Biochemist: The target is a response regulator transcription factor from Variovorax, possibly one domain of it, and the binder is a nanobody. Both chains are numbered sequentially.
Target sequence: MNSEEAKLASLRQKEWHVIRAVVEASIAPNKTLASRLFVTEHTFRNHLTSIYQKLGVTKRLELYIYAIWYQLDVVPE
Starting nanobody, our first template: QVQLQESGGGLVQAGGSLRLSCAVSGISASELNIYWYRQAPGKQRELVAIITSPGFLLYADSAKGRFTISRDNTKNTVYLQMDNLKPEDTAVYYCNARKNGKQYWGQGTQVTVSS
Every structure and every verdict on binding we discuss is computed, not measured at the bench.

Biochemist: The first mutant pairs T52→V in CDR2 with N100→G in CDR3. T52 hydrogen-bonds to the target's Y64 and packs against Y64 and I68; N100 makes a backbone hydrogen bond to target E24. Is the pair likely to make the binder stickier toward the target?

Structural biologist: No, the prediction is much less sticky, so the template stays. The model can no longer place this mutant reliably, so there are no new contacts to read. Valine has no hydroxyl to hydrogen-bond with Y64, which may contribute, but the two mutations can't be separated.

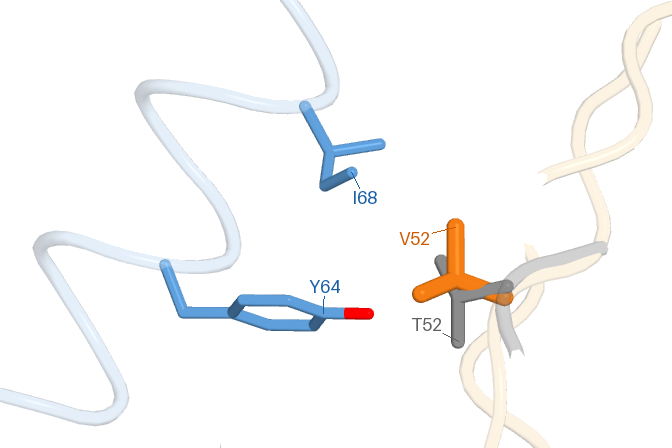
T52→V laid onto the template's pose, with the old side chain gray, the new one orange and target residues Y64 and I68 blue. In every panel, a dashed line is a polar contact in that particular model; the description keeps to bonds found in a majority of the models.

Biochemist: Next is L58→V, also in CDR2. L58 packs on I65, I68 and W69 of the target. What outcome for binding would you anticipate?

Structural biologist: A decline is predicted, and the template is kept. Again the pose is not dependable. Valine is still oily but smaller, so it probably fills less of the space beside those three residues.

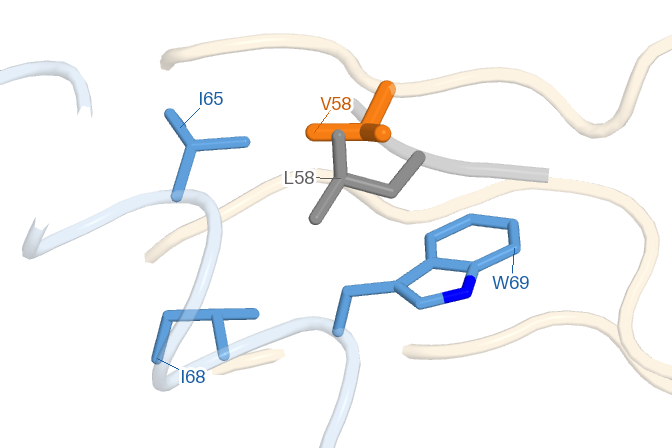
L58→V, shown with target residues I65, I68 and W69.

Biochemist: Now I50→L in CDR2 with G101→E in CDR3. I50 packs on target I68 and W69, while G101 only grazes D73 and V74. Does this mutant gain or lose affinity?

Structural biologist: It is predicted to lose a great deal of affinity, and the template stands. No trustworthy pose comes back. Glutamate would put a negative charge near the target's acidic D73, a plausible problem, though I50→L could share the blame.

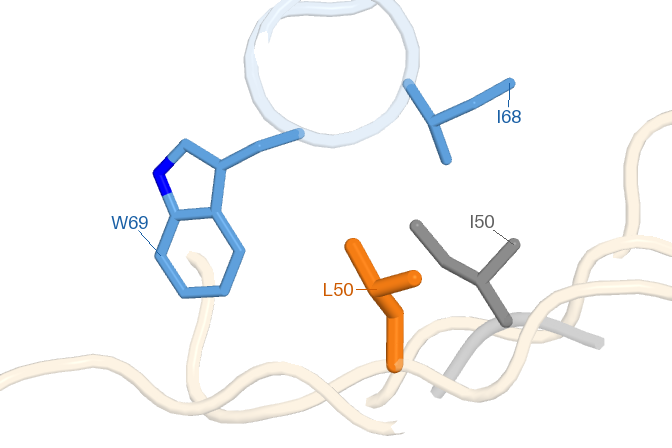
I50→L, shown with target residues I68 and W69.

Biochemist: Take Y35→H in CDR1 with F56→K in CDR2. Y35's side chain hydrogen-bonds to the backbone of target I68, and the residue packs on Q71. F56 packs on L61, Y64 and I65. Would the pair make the binder better?

Structural biologist: Probably not; it looks worse in the prediction, so we keep the template. The mutant's placement is uncertain. A charged lysine is a poor match for the largely oily surface around F56, but the histidine came along too.

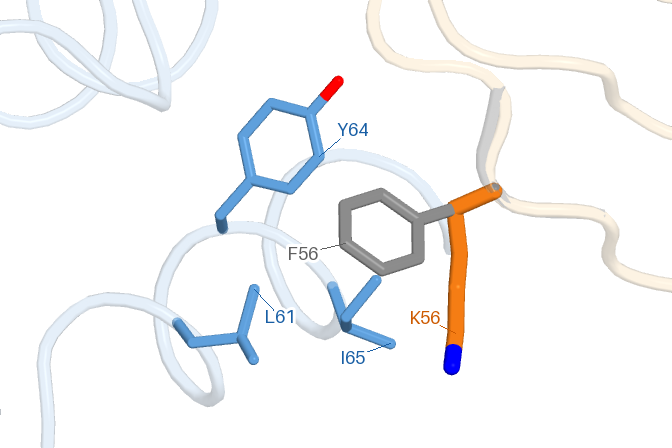
F56→K laid onto the template's pose, shown with target residues L61, Y64 and I65.

Biochemist: Then L58→M and Y59→I, neighbours in CDR2. L58 has the I65, I68 and W69 packing, and Y59 makes only slight contact with W69. Would they tighten or loosen the grip on the target?

Structural biologist: Loosen it, by prediction, and the template is unchanged. The model gives no firm pose. Methionine is oily too, so polarity doesn't explain the loss, and we can't tell which mutation matters.

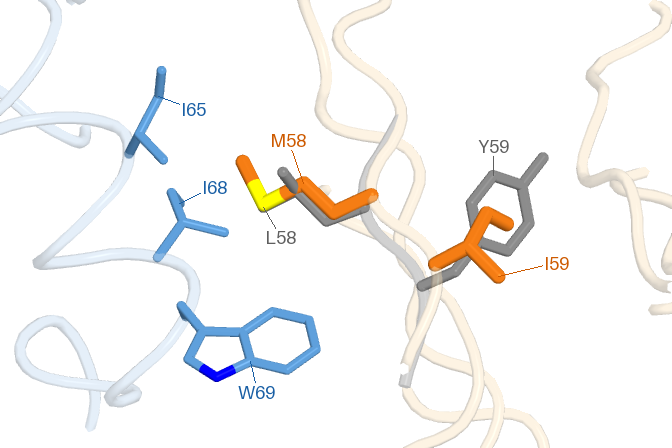
L58→M and Y59→I, shown with target residues I65, I68 and W69.

Biochemist: Here is T52→A alone, at the residue that hydrogen-bonds to Y64 and packs on Y64 and I68. Is it likely to be stickier?

Structural biologist: No, it is predicted to be less sticky, and the template remains. The pose is unreliable here as well. Alanine is smaller and has no hydroxyl, so it can replace neither the hydrogen bond nor all of the packing.

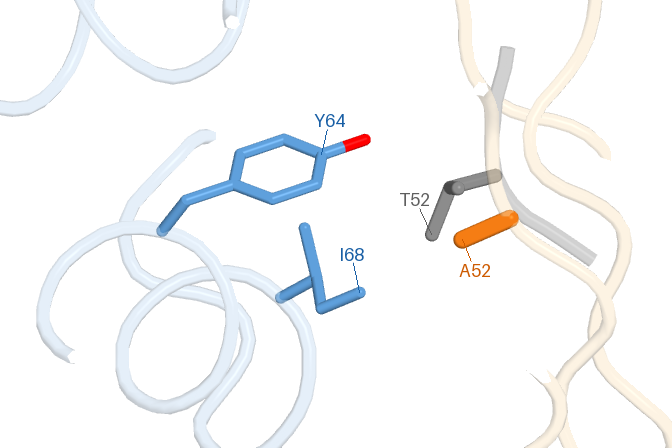
T52→A, shown with target residues Y64 and I68.

Biochemist: If you tried N33→M in CDR1 with N100→K in CDR3, what would you anticipate? N33 lightly touches target V23, Y64 and I68, and N100 has its backbone hydrogen bond to E24.

Structural biologist: A steep decline, according to the prediction, so the template holds. The binder can't be placed with confidence. Lysine near acidic E24 might have looked attractive on charge alone, so the contacts don't explain this result.

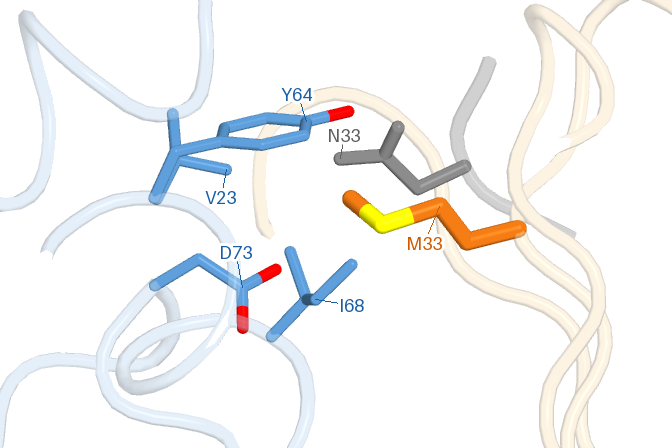
N33→M, shown with target residues V23, Y64, I68 and D73.

Biochemist: Next, T52→P with L58→I, both in CDR2. That changes the residue bonded to Y64 and the leucine packed on I65, I68 and W69. Does the mutant gain or lose affinity?

Structural biologist: It loses affinity heavily in the prediction, and the template is retained. There is no dependable pose. Proline's side chain can't form the hydrogen bond that threonine's does, which may matter, but the effect of isoleucine is not isolated.

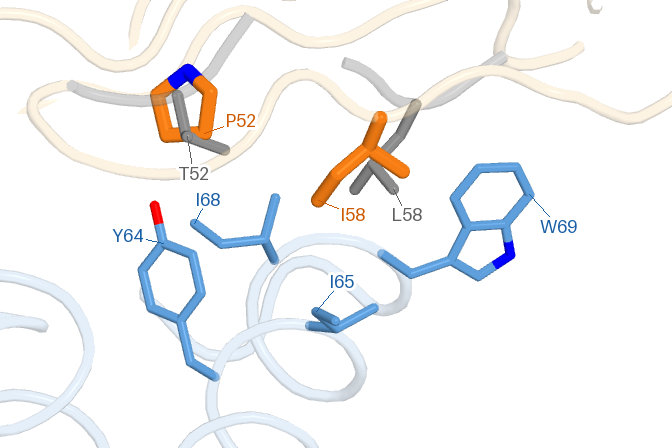
T52→P and L58→I, shown with target residues Y64, I65, I68 and W69.

Biochemist: Y35→H again, this time with F56→L. The contacts at stake are Y35's with I68 and Q71, and F56's with L61, Y64 and I65. Would this make the binder better?

Structural biologist: Probably not; it is predicted to be worse, and the template stays. The pose is uncertain once more. Leucine is oily but lacks the aromatic ring; even so, the shared Y35→H could account for the loss.

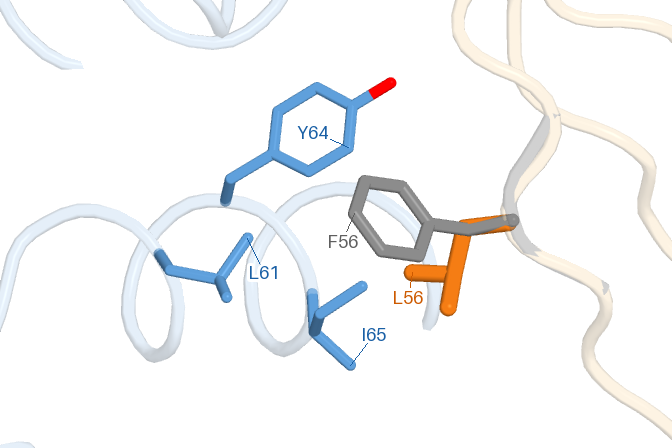
F56→L laid onto the template's pose, shown with target residues L61, Y64 and I65.

Biochemist: Consider N33→R in CDR1 with P54→L in CDR2. N33 has its light contacts with V23, Y64 and I68; P54 just brushes S26 and Y64. Tighten or loosen?

Structural biologist: Tighten it, by prediction, so this mutant becomes the template. R33 packs on V23 and I68 and forms salt bridges with E24 and D73, while L54 packs on I27 and Y64. L58 gives up its packing on I68. Opposite charges and added oily surface both offer plausible reasons, and the credit can't be divided yet.

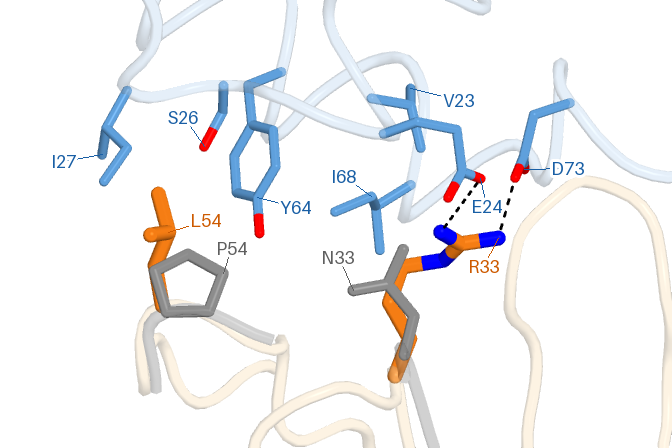
N33→R and P54→L, shown with target residues V23, E24, S26, I27, Y64, I68 and D73.

Biochemist: On that template, F56→Q in CDR2 comes with Q103→D in CDR3. F56 packs on L61, Y64 and I65, and Q103 packs on V74. Is the result likely stickier?

Structural biologist: No, less sticky is the prediction, and the template is kept. Q56 retains only a faint contact with Y64, and D103 has no steady partner. Y35 and L58 pick up packing on I68, but I50 loses its own there, and R33 loses V23 and the salt bridge with E24. Polar glutamine probably suits the oily patch poorly, though D103 may contribute.

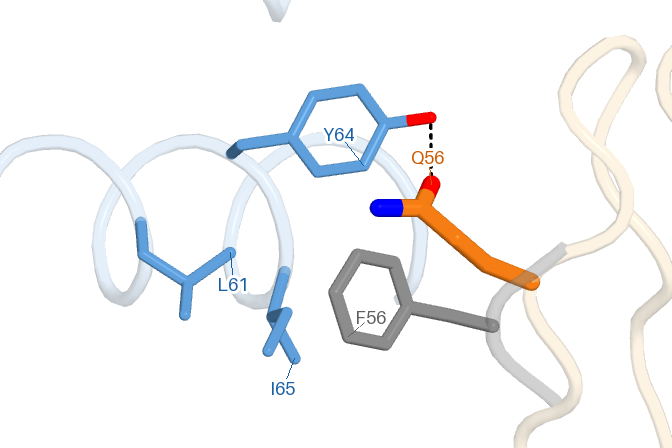
F56→Q, shown with target residues L61, Y64 and I65.

Biochemist: What would you anticipate from R33→N, which restores the original CDR1 residue but keeps L54? R33 packs on V23 and I68 and bridges to E24 and D73.

Structural biologist: Essentially no change is predicted, so the template still carries R33. N33 packs on I68 only. S53 gains a hydrogen bond to Y64 and L54 a backbone one to Y64, while L54 loses I27. Those new bonds may offset the missing salt bridges.

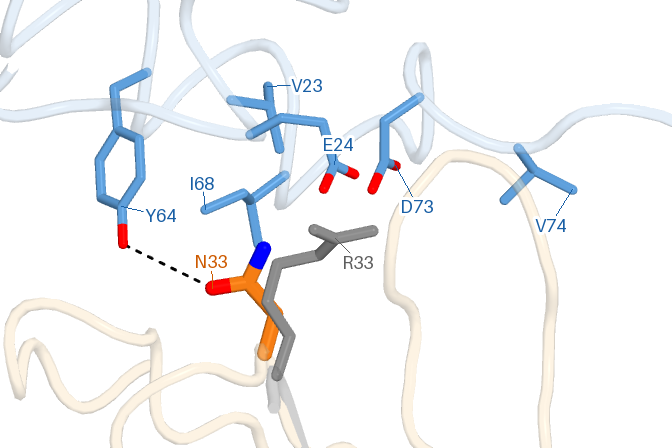
R33→N, shown with target residues V23, E24, Y64, I68, D73 and V74.

Biochemist: Now F56→I, where phenylalanine packs on L61, Y64 and I65. Does it gain or lose affinity?

Structural biologist: Neither; affinity is predicted to be unchanged, and F56 stays in the template. I56 packs on Y64 alone, while L54 adds packing on S26. Isoleucine is still oily, which may be enough here.

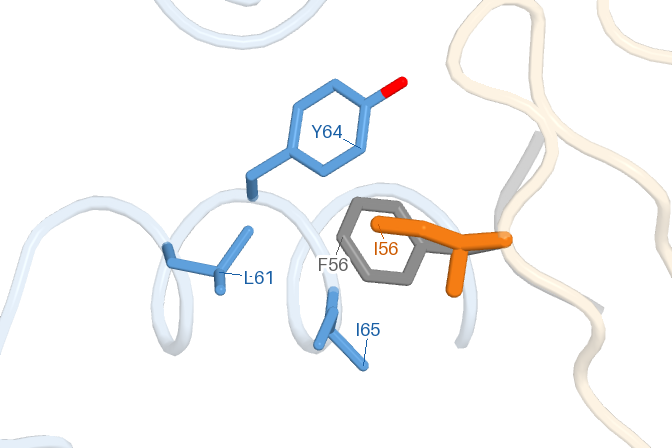
F56→I, shown with target residues L61, Y64 and I65.

Biochemist: R33→N returns, joined by R98→N in CDR3. R33 has the contacts already described; R98 hydrogen-bonds to Q71 and packs on Q71 and V74. Would the pair make the binder better?

Structural biologist: Probably, yes: it is predicted to improve, and it becomes the template. N33 packs on I68 and N98 on V74. Y35 adds packing on I68, S53 a hydrogen bond to Y64, and L54 packing on S26. R33→N alone was neutral, so R98→N seems to matter, at least in this pairing. Its own contacts shrink, so they don't explain why.

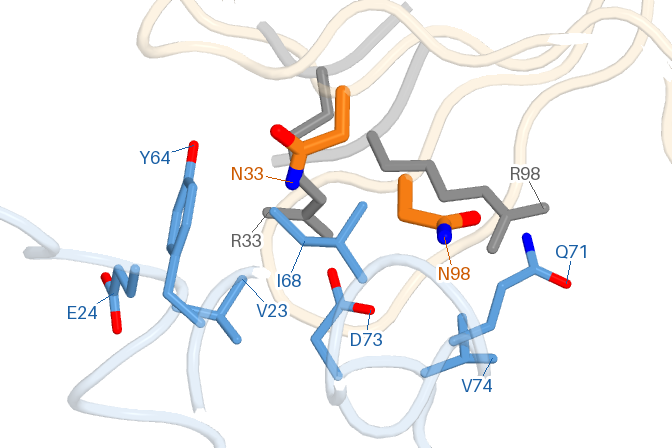
R33→N and R98→N, shown with target residues V23, E24, Y64, I68, Q71, D73 and V74.

Biochemist: Back to F56, packed on L61, Y64 and I65: would F56→Y tighten or loosen the grip?

Structural biologist: Neither, by prediction, so the template keeps phenylalanine. Y56 packs on L61 and I65 but not Y64. It remains a large aromatic, which probably preserves most of the fit.

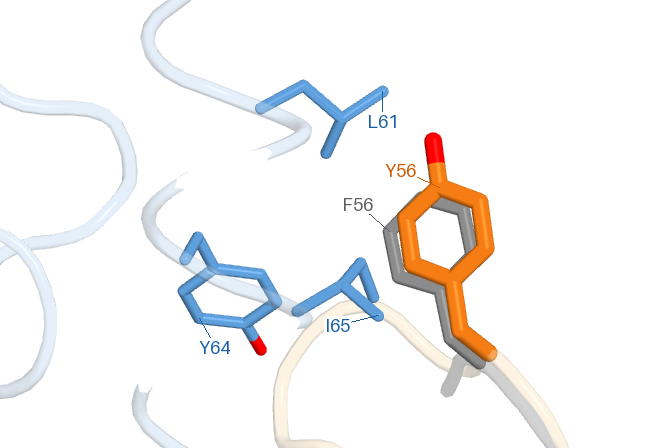
F56→Y, shown with target residues L61, Y64 and I65.

Biochemist: Y35→M, then, in CDR1. In this template Y35 hydrogen-bonds to the backbone of I68 and packs on I68 and Q71. Is methionine likely to be stickier?

Structural biologist: No, it is predicted to be less sticky, and the template stands. M35 keeps only a slight contact with Q71. Methionine has no hydroxyl, so the hydrogen bond to I68 is gone along with most of the packing.

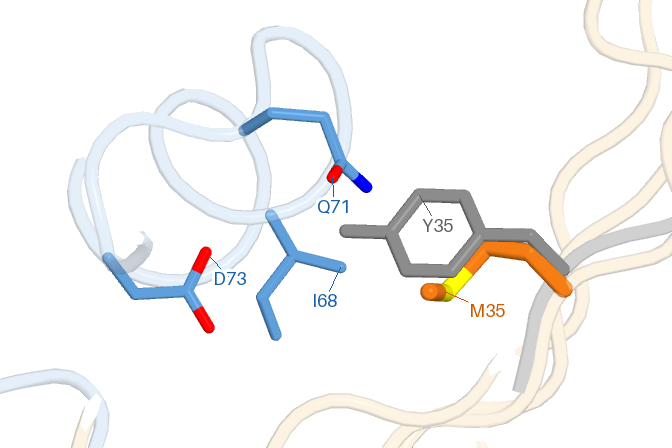
Y35→M, shown with target residues I68, Q71 and D73.

Biochemist: If you tried N98→S in CDR3, what would you anticipate? N98 packs on V74.

Structural biologist: An improvement is predicted, and this mutant is the new template. S98 swaps the V74 packing for a hydrogen bond to D73. A small polar side chain plausibly suits that acidic neighbour.

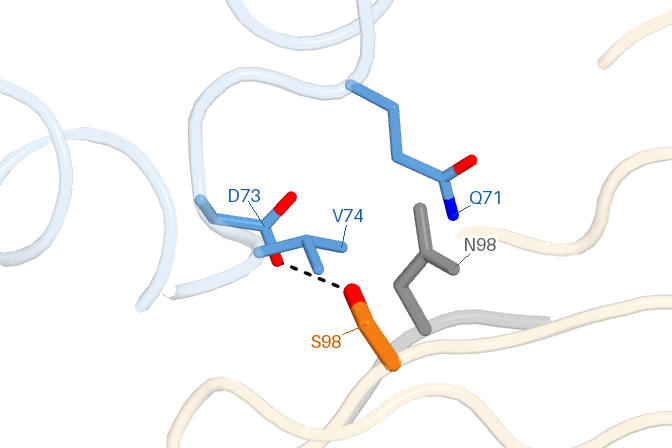
N98→S, shown with target residues Q71, D73 and V74.

Biochemist: I50→K in CDR2 replaces an isoleucine packed on I68 and W69. Does it gain or lose affinity?

Structural biologist: It loses affinity by a wide margin in the prediction, so the template is unchanged. The model finds no reliable pose. Lysine's charge is probably a poor fit against such an oily surface.

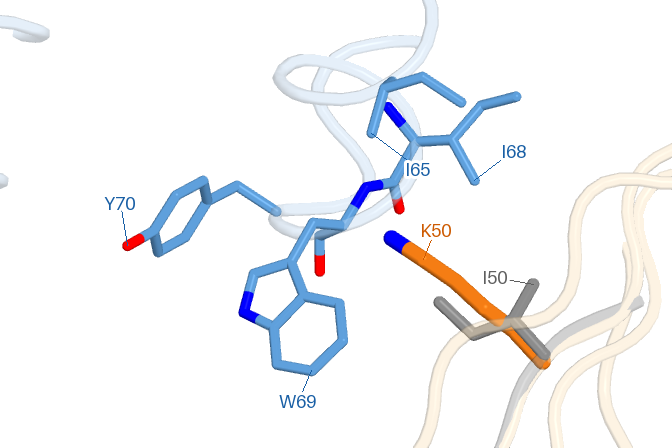
I50→K laid onto the template's pose, shown with target residues I65, I68, W69 and Y70.

Biochemist: Y35→F in CDR1 with N96→F in CDR3. Y35 has its I68 hydrogen bond and packing on I68 and Q71; N96 hydrogen-bonds to Q71. Would the pair be better?

Structural biologist: Probably not; it looks worse in the prediction, and the template stays. F35 keeps its packing but loses the hydrogen bond, and F96 barely meets Q71. The backbone bond between G101 and V75 also disappears. Losing polar partners is a likely cause, without showing which mutation costs more.

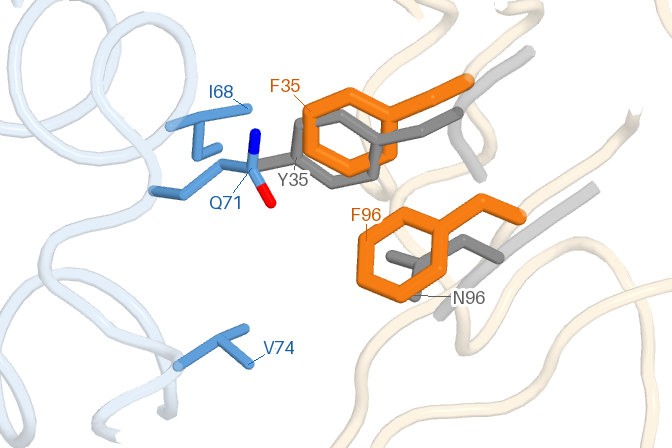
Y35→F and N96→F, shown with target residues I68, Q71 and V74.

Biochemist: So where does the template end up?

Structural biologist: The best design is the N98→S mutant. It differs from the start by P54→L and R98→S, and is predicted to be far better than the start, with a confident modelled interface.
Best design: QVQLQESGGGLVQAGGSLRLSCAVSGISASELNIYWYRQAPGKQRELVAIITSLGFLLYADSAKGRFTISRDNTKNTVYLQMDNLKPEDTAVYYCNASKNGKQYWGQGTQVTVSS

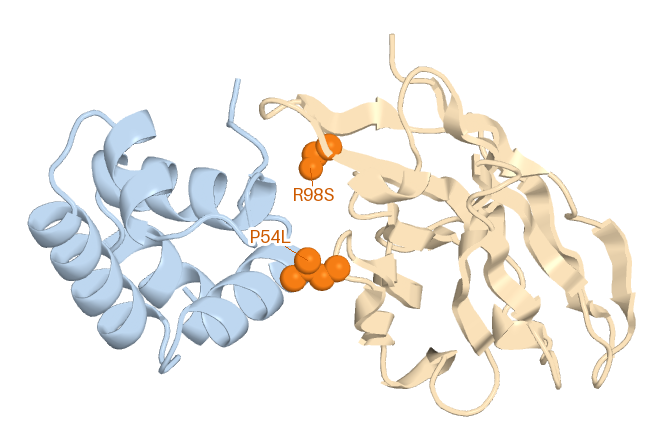
The whole complex of the best design, target pale blue and binder pale orange, with the side chains that differ from the start as orange spheres.

Biochemist: What does this target want from a binder, then?

Structural biologist: The predictions favor an oily centre with polar contacts around it. I50 and L58 cover I65, I68 and W69. Lysine at 50 and valine at 58 each fail alone; the other replacements there also fail, but only in pairs. Position 56 wants a large oily side chain: phenylalanine, tyrosine and isoleucine score alike, while lysine, glutamine and leucine appear only in losing pairs. L54 adds contact with S26 and Y64, though its benefit was never isolated.

Biochemist: And the polar positions?

Structural biologist: Keep T52 for Y64, since alanine alone is predicted to weaken binding. Keep Y35, which both packs and hydrogen-bonds; methionine alone is worse. N96's bond to Q71 looks worth keeping, with less certainty. At 98, small and polar is favored, with serine reaching D73. At 33, asparagine does as well as arginine, so salt bridges there aren't essential.

Biochemist: What should a designer avoid?

Structural biologist: Above all, charge against the I68 and W69 surface. Be wary, too, of changing N100 or putting an acid at 101 or 103, although those warnings rest on paired mutations.